The starting design was a nanobody directed at a DUF4314 domain-containing protein from Eubacteriales. It sat against a short helix of the target and the loops on either side, using mainly CDR2 and CDR3. Nothing was measured in a lab: structures and outcomes alike were computed.

Target sequence: MGFPKRKIVEKIRKDYPVGCEVVLDRMEDVQAPPVGTHGTVKSVDDTGSIKVAWRTGGSLRVVYGEDACHRIDTDAIVKEFLDGYGKTQAGGSCPRCGSPMPHLEHHAVSRRAHLIVCDLCGTEEALEDAGMSEKKPLFTWEAWKERGK

Starting nanobody: EVQLVESGGGLVEAGGSLRLSCVASGLDFSKSLMAWFRQVPGQEREFVSHILWRSAFTYYADSVKGRFTISRDNAKNAMYLQMNELKPDDTAVYYCAADNPADLARSEGLEFRFWGQGTQVTVSS

In silico complex, binder last:
Amino acid sequence: MGFPKRKIVEKIRKDYPVGCEVVLDRMEDVQAPPVGTHGTVKSVDDTGSIKVAWRTGGSLRVVYGEDACHRIDTDAIVKEFLDGYGKTQAGGSCPRCGSPMPHLEHHAVSRRAHLIVCDLCGTEEALEDAGMSEKKPLFTWEAWKERGK
Amino acid sequence: EVQLVESGGGLVEAGGSLRLSCVASGLDFSKSLMAWFRQVPGQEREFVSHILWRSAFTYYADSVKGRFTISRDNAKNAMYLQMNELKPDDTAVYYCAADNPADLARSEGLEFRFWGQGTQVTVSS
């Protein structure tokens, strides 16, 4: 039995939520994508293996104890990206929700990164800080999801 | 002049239900954040629930989740709180609160601008 204990599987599920983005570090399989390939987590099974939709296609799992990957959308990494986005931000779309923002001066300064978000998102951030809403993970922000497009 | 008027409070036995109403005037209800708070004398006002101007976007304090349901009817400028499985700990004055998203989004804290006068809910054992 080479499977991890339940506590370890639960930690992996917490650390690799569905939808987060990872980079492959090691996988010795003839069908493996190259090391450094990006992918989106689809699930974590009861063996602690991570099913990933790789950018190159395919969905080979990162097998616990044999293969390795790491997240590239942690709060620190995404915040650094969002702060950069804010330096050249112009009217267009709200970086948090994608809603139209034709004029930046009439909207809210984000509490999460150095940029402007729409009034709805600014309100939601205020509610989150007051304990009146669940915090939206930074990796779910539209500007992050649409980066490079 | 914004006015928020709560109604529907009263005395109910534990396990019972009540439905609170808040009718608003003097504001653009369809674009307002609406919330319920409650307060026991000598304690700070406690958040209960809020609903954004779209009724699918609701949030509840852990102490009431699963028992209370917030809703709104924009045609009637009204917000509701359906309270089921009431407990003695739910005894409080319940307040309706409202604010404009632009004001909240830009403020340095969460401070609802408009409040009702409250309606008493008393849950007996």

Numbering runs sequentially along each chain, not by an antibody scheme. The binder's F37, F47, H50, Y59, L110 and F112 gathered around target M132, while its L33, H50 and L110 met target L127. Binder L52 and W53 lay against target L120. In CDR3, R106 formed a salt bridge with target D119, and the backbone hydrogen-bonded to target R111 and T123.

The first mutant changed L to G at position 33, S to N at 107 and F to L at 112, and its predicted affinity fell below that of the start. No reliable pose emerged. Glycine removed a side chain that had touched target L127, and leucine shrank one beside M132, so thinner hydrophobic packing was a plausible cause.

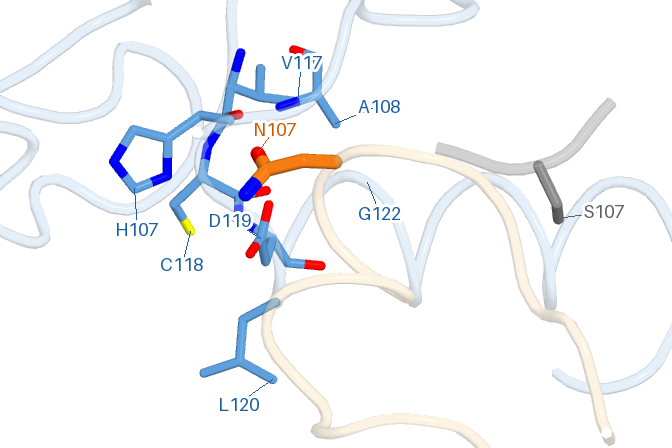
S to N at position 107, laid onto the earlier pose near target H107 and D119, with the old side chain gray, the new one orange and target residues blue. The close-ups each come from a single predicted structure, whose polar contacts are dashed; the text goes by what most predictions agree on, which may be fewer bonds.

The next mutant, D to T at position 28 with F to S at 57, registered no change in predicted affinity. Neither position held a steady contact before or after, which probably explained the tolerance. Binder W53 picked up target T123, but the starting design stayed.

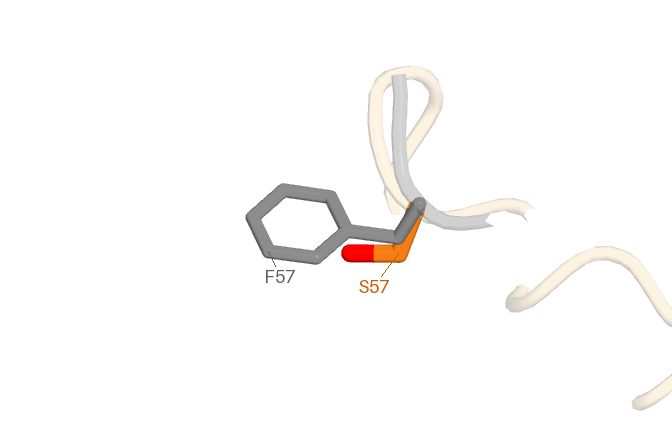
F to S at position 57, with no target residue close enough to draw.

With L to F at position 33, Y to S at 59 and A to S at 105, the binder was expected to bind less strongly. The complex could not be placed with confidence. All three sites had touched the target: position 33 at L127, 59 along M132 to E134, and 105 at D119 and G122. The blame could not be divided among them.

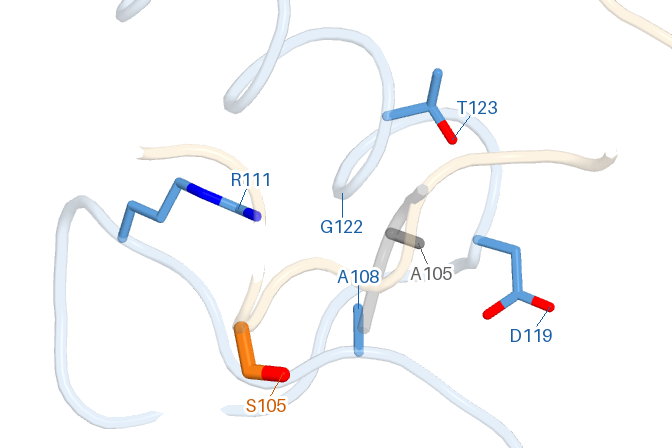
A to S at position 105, laid onto the earlier pose among target R111, D119, G122 and T123.

The binder bearing L to V at position 33 and A to R at 102 underperformed the start in the prediction. Binder L33 had rested on target L127, and A102 had only grazed D119. Without a dependable new pose, the contacts offered no explanation.

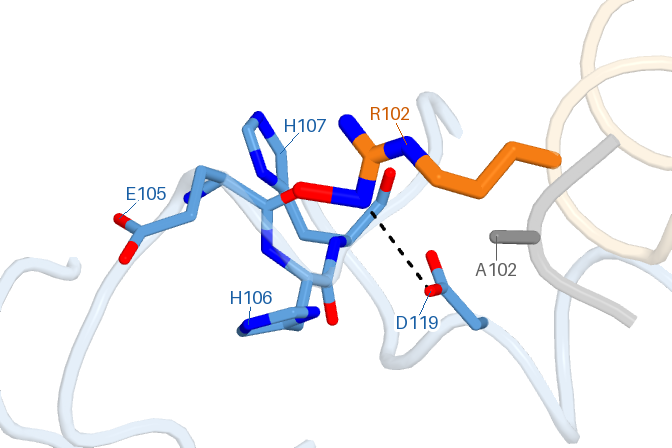
A to R at position 102, near target H106, H107 and D119.

For Y to G at position 59 with L to A at 110, computed affinity was similar, and the start was retained. Binder G59 only brushed target M132 and S133, while A110 kept M132 but let go of L127 and A130. Binder H50 and A105 also lost some packing, and W53 gained target D119 and T123. Either those gains compensated or the two large side chains were dispensable here.

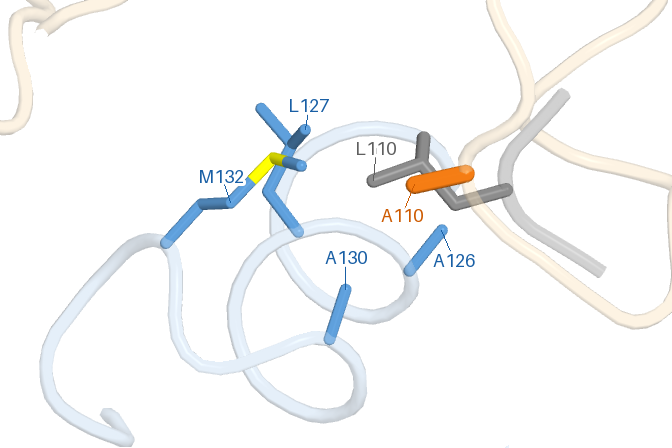
L to A at position 110, beside target L127, A130 and M132.

Applied to the start, D to T at position 28 with P to V at 101 favored binding in the model, giving a new best design so far. Binder V101 kept the backbone hydrogen bond to target T123 and added packing against D119. Position 28 still made no steady contact, and its mutation had already appeared in a neutral mutant, so the branched valine was the likelier contributor.

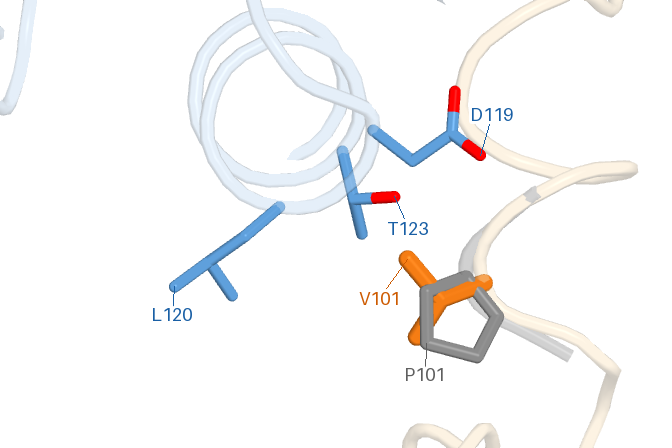
P to V at position 101, against target D119, L120 and T123.

A mutant with A to L at position 105, R to F at 106 and L to V at 110 had lower predicted affinity than the best design so far. Binder V110 preserved its packing, but L105 lost the backbone bond to target R111. Uncharged F106 gave up the salt bridge to D119 and the bond to H106, lying instead against target K7 and I8. Binder V101 lost its contacts too, suggesting a displaced CDR3 that a new bridge from binder K31 to target D119 did not offset.

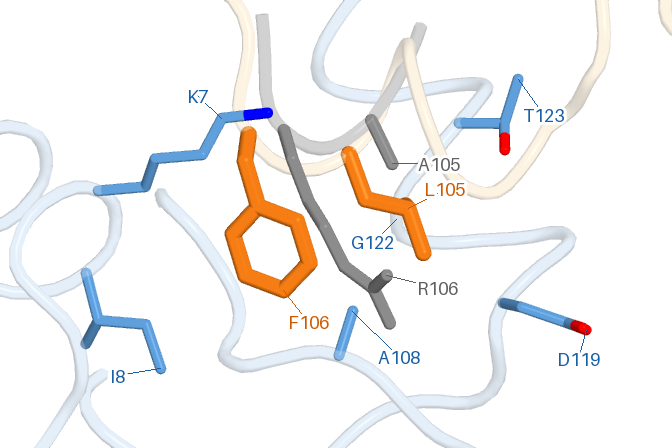
A to L at position 105 and R to F at 106, with the old binder laid onto the new pose, near target K7, I8 and D119.

Changing R to Y at position 106 and L to F at 110 brought a large drop in predicted affinity. No trustworthy pose remained. Tyrosine could not supply the charge that had paired with target D119, and phenylalanine may have crowded the space by L127, A130 and M132.

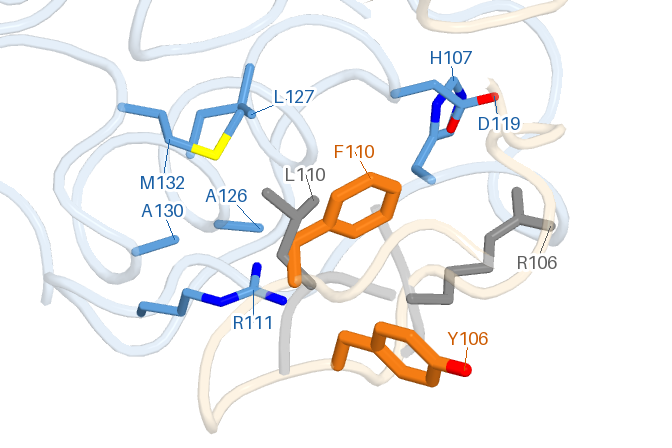
R to Y at position 106 and L to F at 110, with target D119, L127 and M132.

Given K to D at position 31 and S to R at 55, the binder was expected to bind more strongly, and both mutations were carried forward. Position 31 had no steady contact either way. Where serine had made none, binder R55 packed along target C97, L120 and E124 and formed a salt bridge with E124. Arginine's long hydrocarbon stem and charged tip apparently suited this mixed surface, despite the like charge of target R96 nearby. Binder V101 also gained target L120.

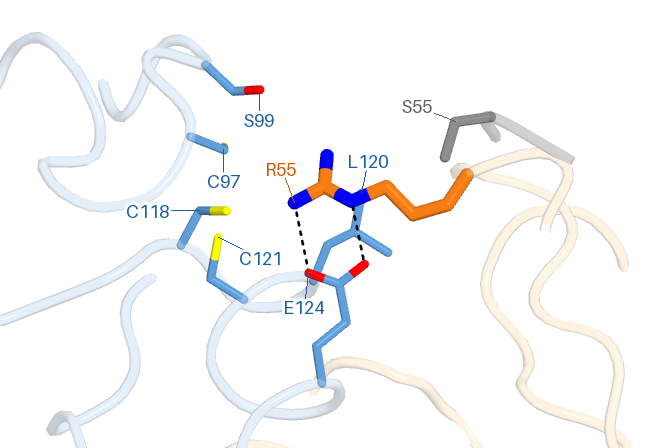
S to R at position 55, near target C97, L120 and E124.

The binder bearing A to R at position 102 and E to P at 108 was modelled to perform like the best design so far, and was not kept. Binder R102 lay more fully against target D119 than alanine had, but formed no salt bridge. Position 108 remained without a steady contact, and binder R106 added packing on target H107.

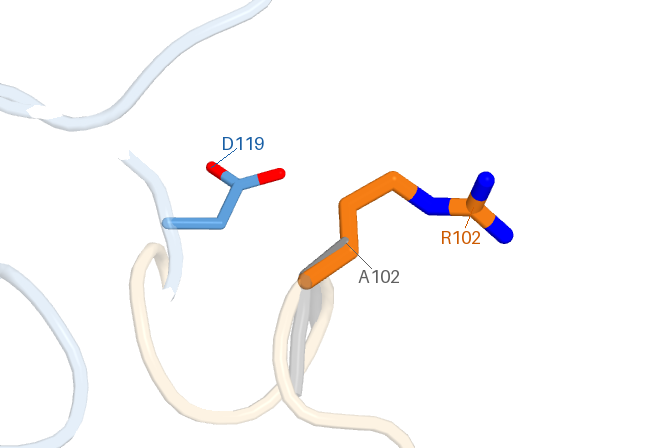
A to R at position 102, beside target D119.

For F to D at position 57, A to Y at 105 and R to Y at 106, computed affinity was far lower. The model found no convincing pose. Binder F57 had merely skimmed target S133, so suspicion fell on CDR3, where one ring replaced a small residue beside target G122 and another removed the charge facing D119.

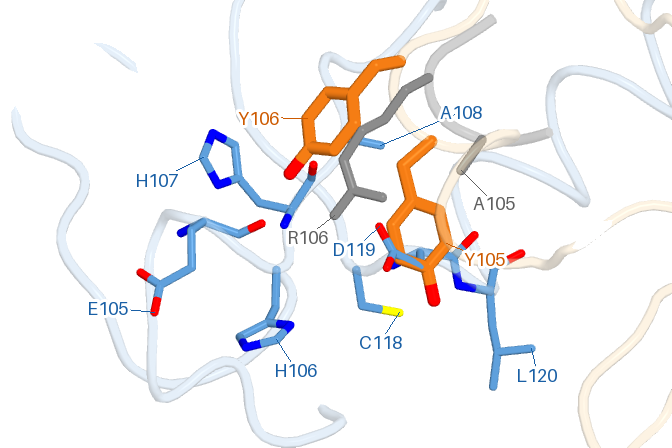
A to Y at position 105 and R to Y at 106, laid onto the earlier pose near target H107, A108 and D119.

Applied to the best design so far, F to Q at position 57, R to E at 106 and S to D at 107 disfavored predicted binding. Binder Q57 stayed peripheral, and D107 kept the backbone bond to target R111. Binder E106, however, lost the salt bridge and only grazed target H107 and R111. Two new negative charges near the acidic target D119 were probably unwelcome.

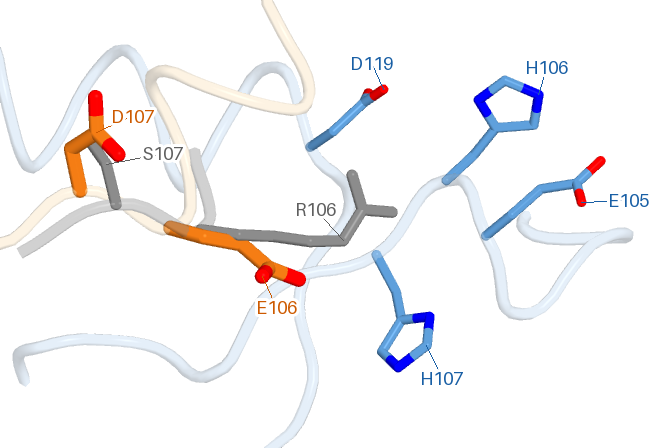
R to E at position 106 and S to D at 107, near target H106, H107 and D119.

A mutant with L to V at position 33, R to A at 54 and N to R at 100 showed increased predicted affinity and became the best design so far. Binder V33 still touched target L127, A54 still touched L120, and position 100 made no steady contact. The only addition was binder A105 packing on target T123, so the contacts explained little. Valine at 33 had earlier been part of a losing mutant, a reminder that a mutation's companions and background can matter.

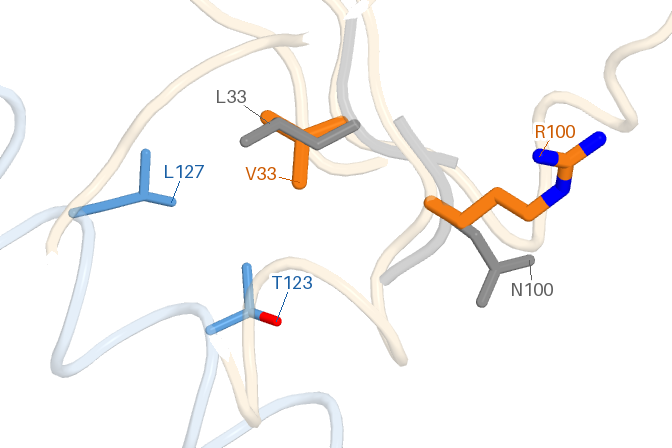
L to V at position 33 and N to R at 100, with target T123 and L127.

Changing V to L at position 33 and R to G at 55 sent predicted affinity sharply down. The restored leucine still met target L127, but glycine lost all of arginine's contacts, including the bridge to E124. Binder A54 and V101 also came off target L120, although F57 moved onto it, and A105 lost its packing on T123. The missing arginine was the likelier cause, though it was not tested alone.

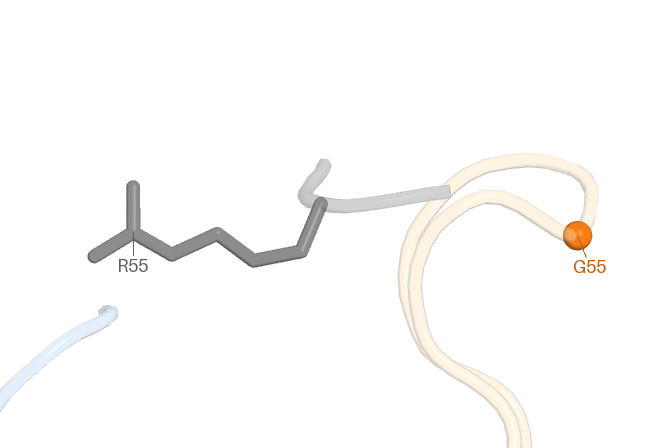
R to G at position 55, with the old binder laid onto the new pose and no target residue close enough to draw.

With Y to G at position 59, A to W at 105 and S to M at 107, the binder was expected to bind less strongly. Binder G59 lost most of tyrosine's packing, and M107 kept its backbone bond. W105 added target H107, A108 and a hydrogen bond to D119, but lost its backbone bond to T123. Elsewhere, binder H50 and F57 gained contacts, while R55 lost packing on target E124 and R106 lost its bond to target H106. The bulky ring may have won its contacts by disturbing the wider fit.

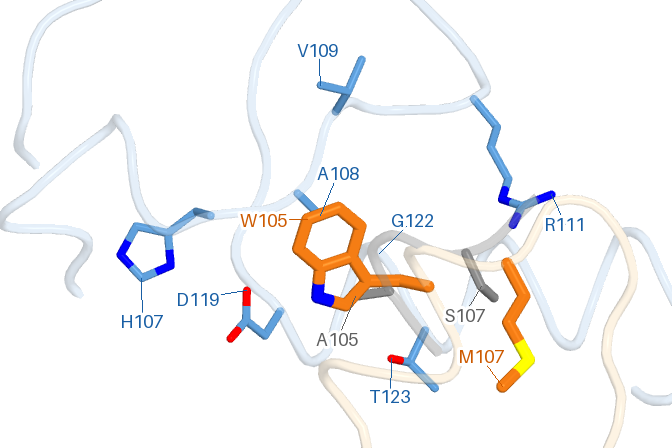
A to W at position 105 and S to M at 107, among target H107, A108, R111 and D119.

The binder bearing F to S at position 57 and A to R at 102 matched the best design so far in the prediction, and was not kept. Serine gave up a faint touch on target S133, and arginine again leaned on D119 without a salt bridge. Both positions seemed to lie at a tolerant rim.

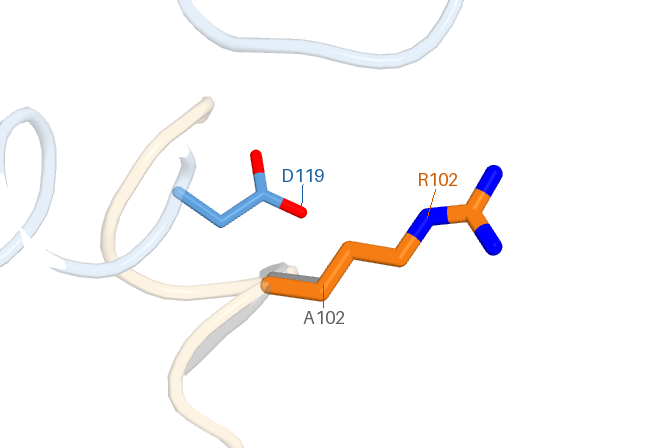
A to R at position 102, next to target D119.

The best design overall therefore carried T28, D31, V33, A54, R55, R100 and V101. It was predicted to bind far better than the start, with moderate confidence in the modelled interface.

Final nanobody: EVQLVESGGGLVEAGGSLRLSCVASGLTFSDSVMAWFRQVPGQEREFVSHILWARAFTYYADSVKGRFTISRDNAKNAMYLQMNELKPDDTAVYYCAADRVADLARSEGLEFRFWGQGTQVTVSS

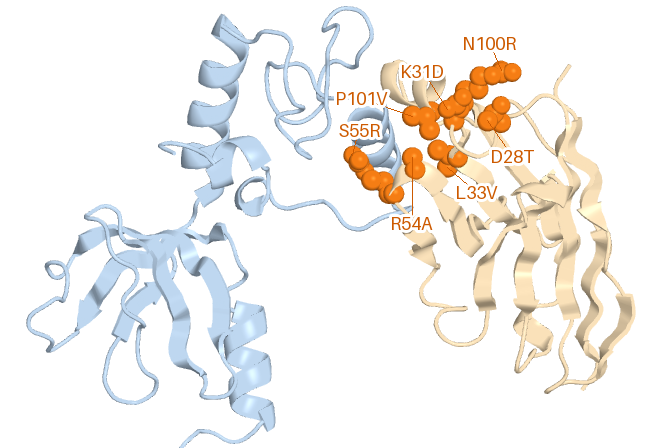
The final complex, with the target pale blue, the binder pale orange and side chains that differ from the start as orange spheres.

For this target, the predictions favored a largely hydrophobic face flanked by two arginines. Binder V33, F37, F47, H50, L110 and F112 covered target L127 and M132, while L52, A54 and V101 covered L120. Binder R55 paired with target E124, and R106 with target D119. The predictions also favored keeping the small A105 and S107, whose backbones bonded to target R111. Positions 57 and 102 tolerated some change, as did 59 and 110 when trimmed together.

The changes to avoid were bulk at 105, an aromatic or acidic residue at 106, and loss of the arginine at 55. Because mutations always came in groups, each of these preferences remained an inference.